Target, a bacterial plasmid stabilization protein: MRLQWSGKALSDLVRLHEFLAAVNKPAAARVVKSLTAATAGLIANPRIGEKREEFEPGEVRRILVGQYEMRYEIVESTVYVLRLWHTREER

Starting antibody Fv: VH: EVQLVESGGGLVQPGGSLRLSCAASGFTLRDNIMSWVRQAPGKGLEWVANIITPVGLKYYLDSLKGRFTISRDNAKNSLYLQMNSLRAEDTAVYYCARIDLNYALALDPWGQGTLVTVSS VL: DIQMTQSPSSLSASVGDRVTITCRASQGIDLLLAWYQQKPGKAPKLLLYAASYLQSGVPSRFSGSGSGTDFTLTISSLQPEDFATYYCQQHDFTSSTFGQGTKVEIK

Predicted complex (target, then binder):
């Protein structure tokens, strides 16, 4: 399995980091590290996330990483990281 | 296929300026995070600067802030490092590298480097 | 700032030896540690990422372990092409710190 971050997922990561860094820089750094490390888990077990049927025929899933949600899609042998949110954000 | 090529190094006097270039091929620079790393002769690796290319956020080694500016030109698929007020301690080989989220923020690939010598 | 301390600074070894290099972070960095190999006059080459994952094309005699603050690179049976300088690196996208390097020389 390969991993690919979308440009929108990168922008989400930056937004989440900068929001938290304004009040707690060490926590913001840990969040980036945790979200990045979680993608290694997806490579080893890509179907661990909850399937999101509203996106069919695409295989879109989500996982929770602490207080954050990661949405990703599996296409052939590639996991595409699509979006990131804080669990209390509106989508 | 993915390749980075630095250029623009050379000999410069203290207090001078120099602009380094890094041409990217095999990927779109705009969709990536890019980095400059330097290595003084006989010394270890030292991080210089990052740019988060899609949003244009820039980060610098604290001691270089104000003297060095990282930038990019999306039309030319190129990364730049503007170096001003150069000092002898800035003498180094300068590498550009891609920060790869797919490899947990590791640097891959690296360019071959370009030598900057700051000397009277 | 996070400081990275490598040990030893240099070592001498023979072909076939088991080599261990350590890297210690001044603060916890989770698994976000990379190892690079650099030969004289060449750019660094990524060996391992996320502490323990081999980059494509890297021989299986290279392995990594650790998390948090203490990390190890191991070469199980040193080969002639492995005589080089090795660097650890911690990274977030706002800054980065390298260890000072470990030079592996032929005995």
């Amino acid at each position: 399995m390969r991993l690919q971050w979308s440009g929108k997922a990168l922008s989400d990561l930056v937004r989440l980091h900068e929001f938290l860094a304004a009040v707690n820089k060490p926590a913001a750094a840990r969040v980036v590290k945790s979200l990045t490390a979680a993608t290694a888990g997806l490579i080893a077990n890509p179907r661990i996330g909850e399937k999101r049927e509203e996106f069919e025929p695409g295989e879109v899933r989500r996982i929770l990483v602490g207080q954050y949600e990661m949405r990703y899609e599996i296409v052939e042998s590639t996991v595409y990281v699509l979006r990131l949110w804080h669990t209390r954000e509106e989508r | 296929e993915v390749q980075l090529v630095e250029s623009g190094g050379g000999l410069v006097q203290p207090g001078g300026s120099l602009r380094l270039s890094c041409a990217a091929s095999g990927f779109t620079l705009r969709d990536n995070i890019m980095s400059w790393v330097r290595q003084a002769p006989g010394k270890g690796l030292e991080w210089v600067a990052n740019i988060i290319t899609p949003v244009g956020l820039k980060y610098y080694l604290d001691s270089l802030k104000g003297r060095f500016t990282i930038s990019r030109d999306n039309a030319k698929n190129s990364l730049y490092l503007q170096m001003n007020s150069l000092r002898a301690e800035d003498t180094a080989v300068y590498y550009c590298a891609r920060i790869d989220l797919n490899y947990a923020l590791a640097l891959d690939p690296w360019g071959q480097g370009t030598l900057v010598t700051v000397s009277s | 700032d996070i400081q990275m301390t490598q040990s030893p600074s240099s070592l001498s070894a023979s072909v076939g030896d088991r080599v261990t290099i350590t890297c210690r972070a001044s603060q916890g960095i989770d698994l976000l540690l990379a190892w690079y190999q650099q030969k004289p006059g060449k750019a660094p080459k990524l060996l391992l990422y996320a502490a323990s994952y081999l980059q494509s094309g890297v021989p299986s005699r290279f392995s990594g372990s650790g998390s948090g603050t203490d990390f190890t690179l191991t070469i199980s049976s040193l080969q002639p092409e492995d005589f080089a300088t090795y660097y650890c690196q911690q990274h977030d996208f706002t800054s980065s710190t390298f260890g000072q390097g470990t030079k592996v020389e032929i005995k």

The site is a largely helical face of the target, bordered by a strand carrying L3 and W5. Antibody residues are marked HC (heavy chain) or LC (light chain) and numbered sequentially along each chain; unmarked residues are the target's. At the start, CDR-H2 lies along L10, V14 and E18, CDR-H3 reaches the strand and T36, and the light chain covers L13, H17, V32 and K33. Nothing here is measured: all structures and effects on binding are computed predictions. Each candidate is compared with the working design, the best one up to that point.

The first candidate, HC I52Y + LC D92T, is predicted to bind far worse than the starting design. HC I52 in CDR-H2 rests against V14, and LC D92 in CDR-L3 forms a salt bridge with K33. The candidate cannot be placed reliably, so crowding by the tyrosine and loss of the charge pair are only possible causes.

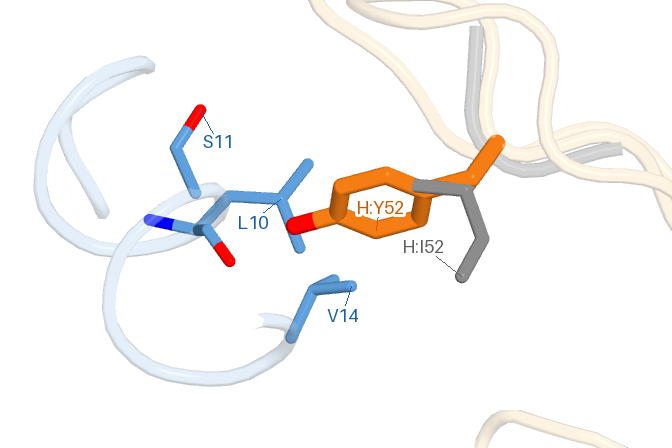
HC I52Y overlaid on the earlier pose near L10, S11 and V14, with the old side chain in gray, the new one in orange and target residues in blue. In every panel, a dashed line is a polar contact in that particular model; the description keeps to bonds found in a majority of the models.

Against the working design, HC I33L + LC Y53R loses on predicted affinity. Both original residues are peripheral: HC I33 in CDR-H1 grazes L10, and LC Y53 in CDR-L2 grazes A40. No dependable structure emerges, and such light contacts do not explain the loss.

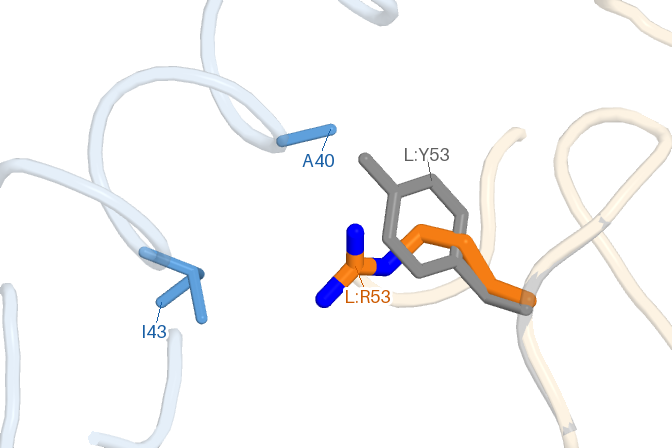
LC Y53R overlaid on the earlier pose, beside A40 and I43.

With HC L105M, the antibody is expected to engage the target less strongly than the working design does. The CDR-H3 leucine sits against T36, while the methionine's placement is uncertain. A compact, branched side chain may suit this spot better than a longer, flexible one.

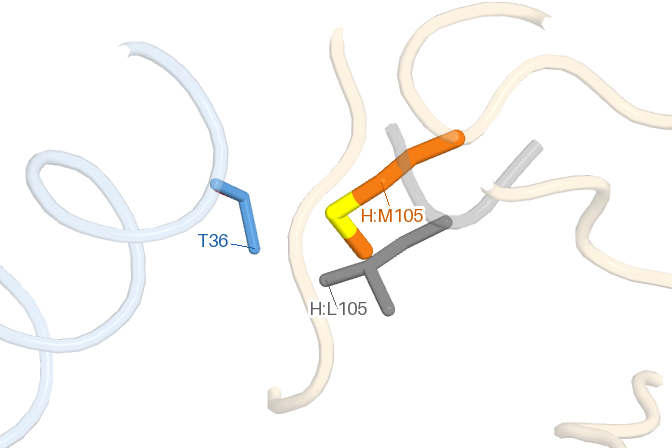
HC L105M next to T36.

HC V55S is a predicted gain for binding. The CDR-H2 valine only brushes V14, whereas serine lies against E18 and hydrogen-bonds to it. A small hydroxyl plausibly makes a better neighbor for a carboxylate than a branched hydrocarbon does. Nearby, HC Y59 switches its hydrogen bond from E18 to H17 and HC P54 picks up V14, while the HC L101 backbone gains a hydrogen bond to W5. The replacement is carried forward.

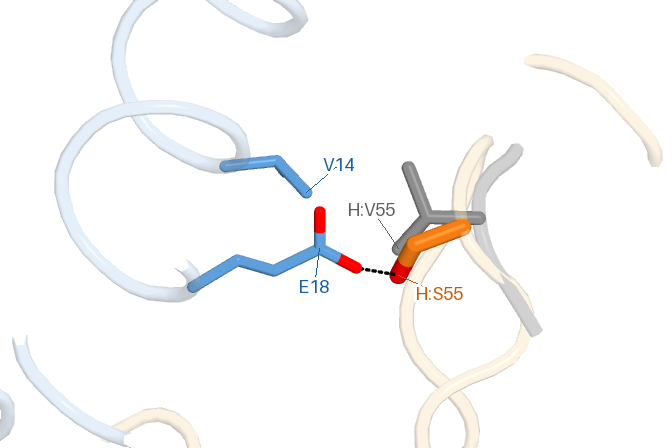
HC V55S with V14 and E18, the two antibodies superimposed.

Once HC L101D is introduced, the modelled antibody binds far more loosely. This CDR-H3 leucine nestles among W5, L10 and L13, in addition to its backbone bond to W5. The aspartate candidate has no trustworthy pose, but burying a charge in this hydrophobic patch would probably cost both packing and hydration.

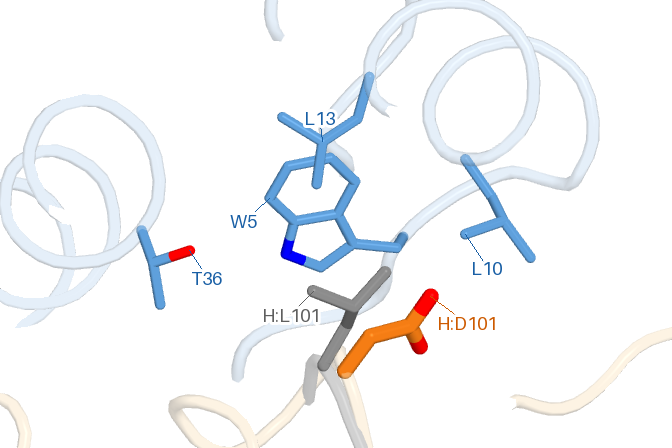
HC L101D overlaid on the earlier pose, among W5, L10, L13 and T36.

Next to the working design, LC F93Q is predicted to bind far worse. The CDR-L3 phenylalanine spans L13, V14, H17 and V32, linking two helical stretches of the target. Where glutamine would sit is unresolved; its flexible, polar side chain is unlikely to substitute for the ring's broad nonpolar surface.

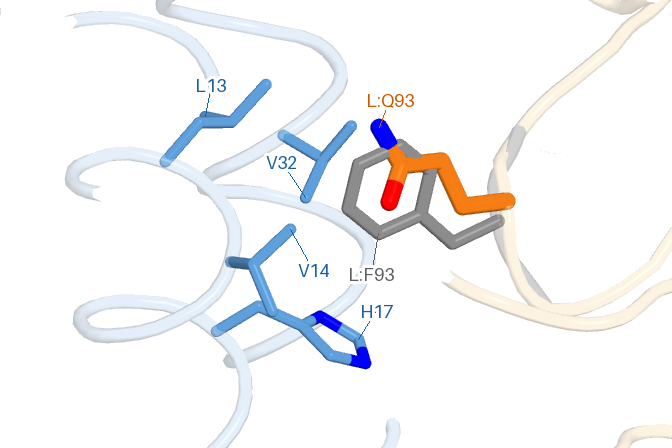
LC F93Q overlaid on the earlier pose, among L13, V14, H17 and V32.

LC H91N wins on computed affinity by a wide margin. The CDR-L3 histidine has no persistent target contact, and asparagine only just reaches K33, so direct contact explains little. The additions lie elsewhere: HC Y59 meets K25, HC L105 meets V32 and LC L31 meets A40. The smaller residue may let the surrounding loops settle closer to the target. It joins HC V55S in the working design.

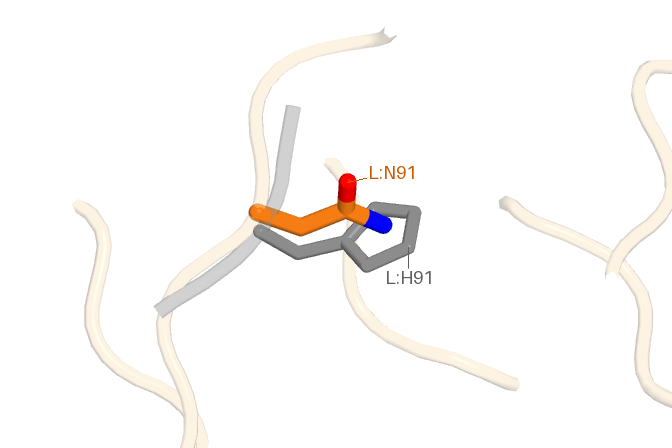
LC H91N, with no target residue near enough to be shown.

The LC L32V + LC D92T candidate is modelled as engaging the target much less strongly than the working design. In CDR-L1, valine keeps the leucine's contacts with K33, T36 and A37. Threonine likewise stays against A29 and K33, but cannot reproduce the aspartate's salt bridge. The bond from HC Y59 to H17 also disappears, as do the contacts of HC N102 with Q4 and HC L105 with V32. The missing charge is a likely cause, though this pair alone cannot establish it.

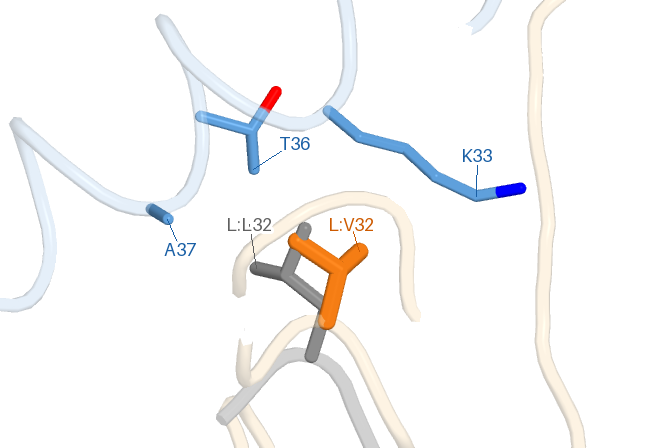
LC L32V against K33, T36 and A37.

LC D92T by itself is a large predicted loss for binding. The aspartate touches A29 and pairs with K33, and without it no reliable arrangement is found. This replacement is thus enough to produce a loss like the preceding one, which suggests that K33 needs a negatively charged partner here.

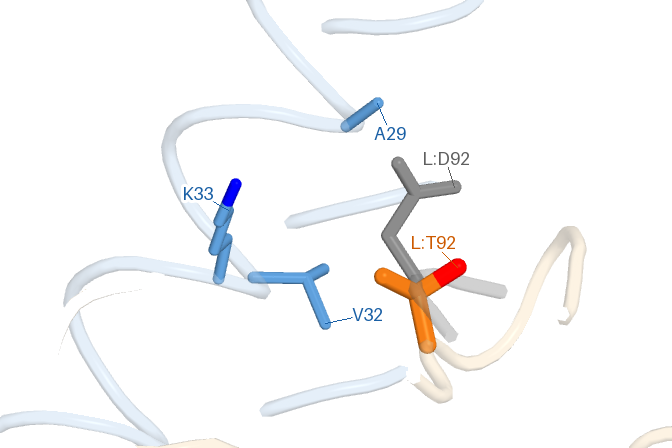
LC D92T near A29, V32 and K33.

With HC L57K in place, the antibody is expected to hold the target far more loosely. In the working design this CDR-H2 leucine makes only glancing contact with H17, and the lysine cannot be confidently located. The contacts leave the size of the effect unexplained, although an acidic neighbor such as E18 evidently does not guarantee that a positive charge will help.

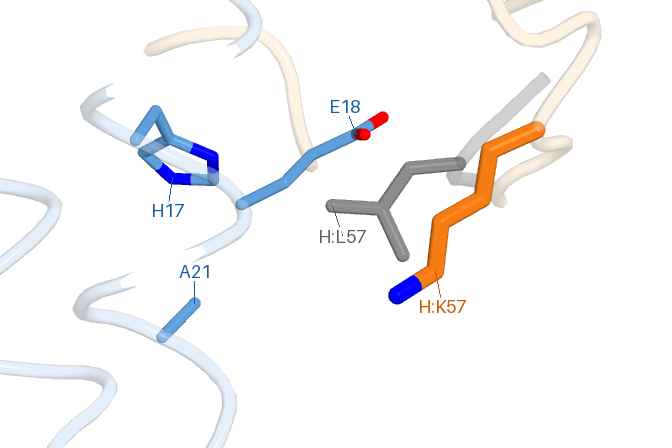
HC L57K near H17, E18 and A21.

Compared with the working design, LC T94E binds far worse in the prediction. The CDR-L3 threonine lies against K25 and A29, whereas glutamate contacts H17 and hydrogen-bonds to it. HC Y59 loses both its H17 bond and its K25 contact, and HC L105 leaves V32. New hydrogen bonds from HC S55 to E18 and from the LC N91 backbone to K33 do not compensate. Glutamate may be displacing a better partner for H17.

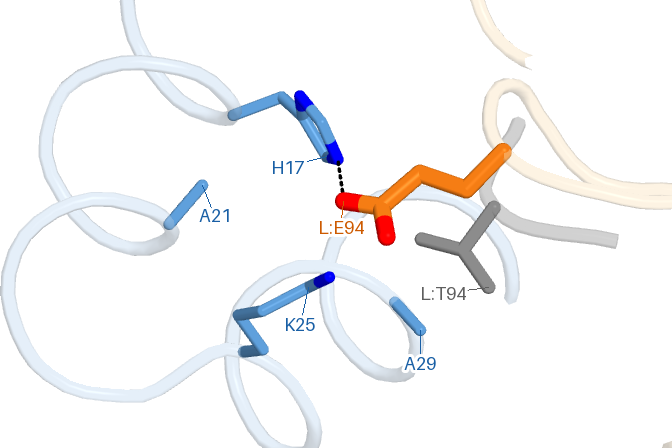
LC T94E with H17, A21, K25 and A29.

HC P54M + LC D30L beats the working design on predicted affinity. In CDR-H2, methionine exchanges the proline's contact with V14 for L10 and S11. In CDR-L1, leucine retains the aspartate's contact with A37 and adds K33, perhaps along the lysine's hydrocarbon stem. HC S55 regains its bond to E18, while HC L101 releases L10 and HC N102 releases Q4. Extra nonpolar packing could explain the gain, but the two contributions are not separated. Both replacements are kept.

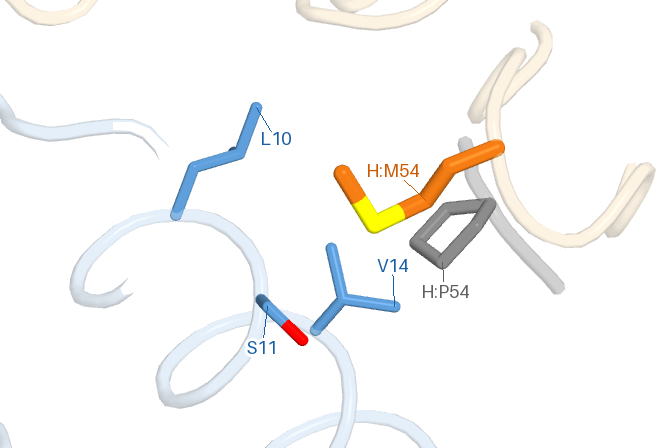
HC P54M beside L10, S11 and V14.

On this updated background, LC T94E is computed to engage the target less strongly than the working design. Glutamate again abandons the threonine's K25 and A29 contacts to bond with H17. HC Y59 again loses H17 and K25, and HC L105 loses V32, although HC L101 recovers L10. The repetition supports the idea of competition for H17.

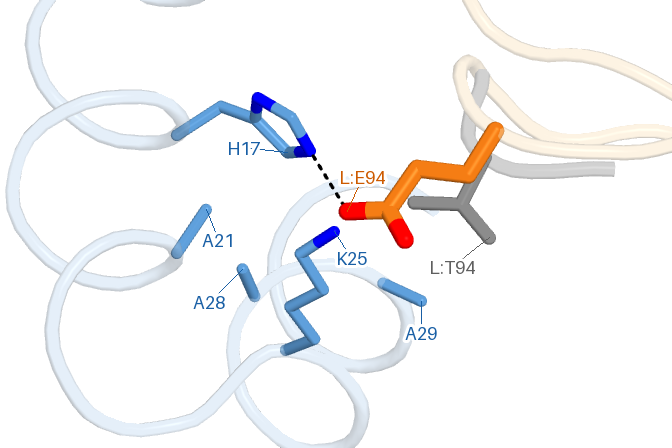
LC T94E among H17, A21, K25, A28 and A29.

LC L30D + LC T94E is a large loss for modelled binding. The restored aspartate touches A37 but no longer K33. Glutamate bonds to H17 and this time keeps contact with K25, yet HC Y59 still loses both. Because the drop exceeds that for LC T94E alone, leucine at LC position 30 appears to make its own contribution.

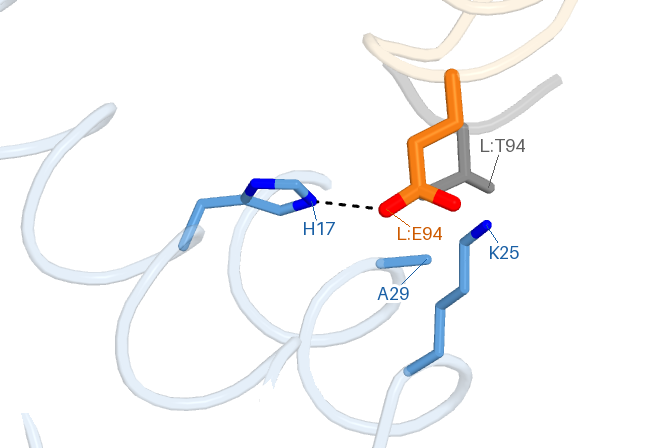
LC T94E beside H17, K25 and A29.

Once HC L105M + LC T94E is introduced, predicted binding becomes looser. Methionine preserves the leucine's contacts with V32 and T36, while glutamate takes H17 and HC Y59 is disengaged as before. LC D92 also loses A29. The outcome resembles that of LC T94E alone, so methionine offers no evident rescue, and any cost of its own is unclear here.

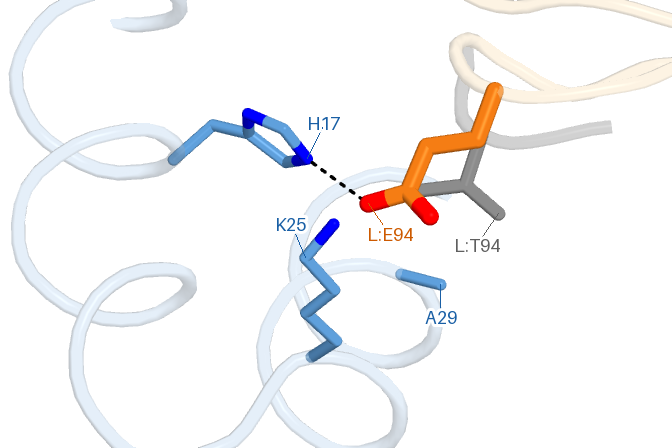
LC T94E shown with H17, K25 and A29.

LC L32V and the working design are predicted to bind about equally well. Valine covers the same K33, T36 and A37 as leucine. Around it, LC L30 gains S34 and LC L31 gains A37; farther off, HC N102 gains Q4 and HC L105 loses V32. Either aliphatic residue seems adequate, consistent with LC D92T driving the loss when the two replacements were paired. The working design keeps its leucine.

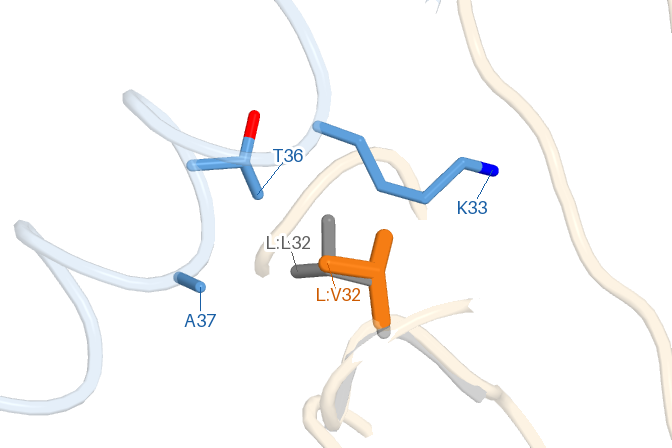
LC L32V beside K33, T36 and A37.

Against the working design, HC Y59E + LC A50G loses on computed affinity. In CDR-H2, glutamate forms a salt bridge with K25 in place of the tyrosine's packing on that residue and hydrogen bond to H17. In CDR-L2, glycine gives up the alanine's faint contact with A40. LC L31 also loses A40, LC D92 loses A29 and HC L105 loses V32. The new charge pair apparently fails to offset these losses, though neither replacement can be blamed alone.

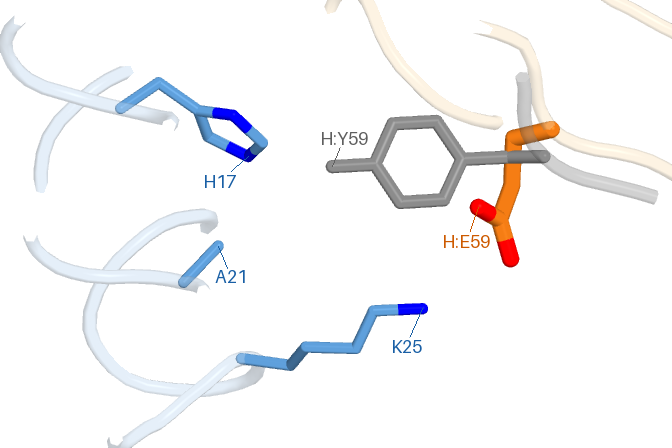
HC Y59E near H17, A21 and K25.

The best design overall carries HC P54M + HC V55S + LC D30L + LC H91N. It has a confidently modelled interface and is predicted to bind far better than the starting antibody.

Final sequence: VH: EVQLVESGGGLVQPGGSLRLSCAASGFTLRDNIMSWVRQAPGKGLEWVANIITMSGLKYYLDSLKGRFTISRDNAKNSLYLQMNSLRAEDTAVYYCARIDLNYALALDPWGQGTLVTVSS VL: DIQMTQSPSSLSASVGDRVTITCRASQGILLLLAWYQQKPGKAPKLLLYAASYLQSGVPSRFSGSGSGTDFTLTISSLQPEDFATYYCQQNDFTSSTFGQGTKVEIK

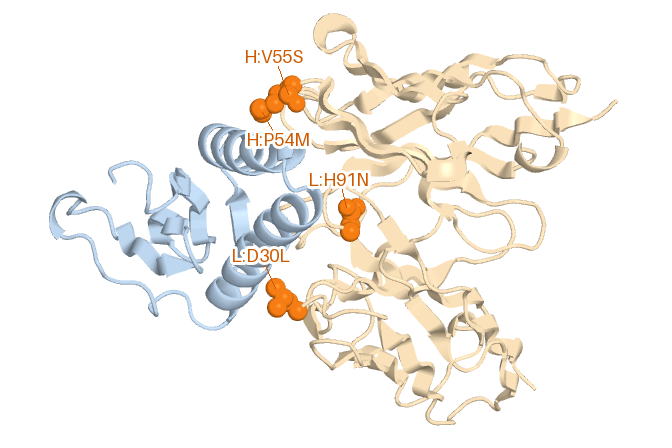
The whole final complex, with the target in pale blue, the antibody in pale orange and side chains that differ from the start as orange spheres.

For this target, the predictions favor a hydrophobic center with specific polar partners around it. The center calls for an aromatic ring like LC F93 over L13, H17 and V32, and an aliphatic side chain like HC L101 on W5 and L13. Beside these, HC L105 covers V32 and T36, with leucine preferred to methionine, and HC N102 hydrogen-bonds to the W5 backbone. K33 is best served by the carboxylate of LC D92, with further hydrogen bonds from LC Q90 and the LC N91 backbone, and nonpolar support from LC L30 and either leucine or valine at LC position 32. Asparagine is strongly preferred to histidine at LC position 91, probably for indirect reasons. In CDR-H2, the favored arrangement has the small hydroxyl of HC S55 at E18, HC Y59 bridging H17 and K25, and nonpolar side chains at HC I52, HC M54 and HC L57.

The predictions argue against polar or charged residues in the hydrophobic center, removal of the acid facing K33, lysine at HC position 57, and glutamate in place of the compact LC T94. A new hydrogen bond or salt bridge is not expected to help when it comes at the expense of several established contacts.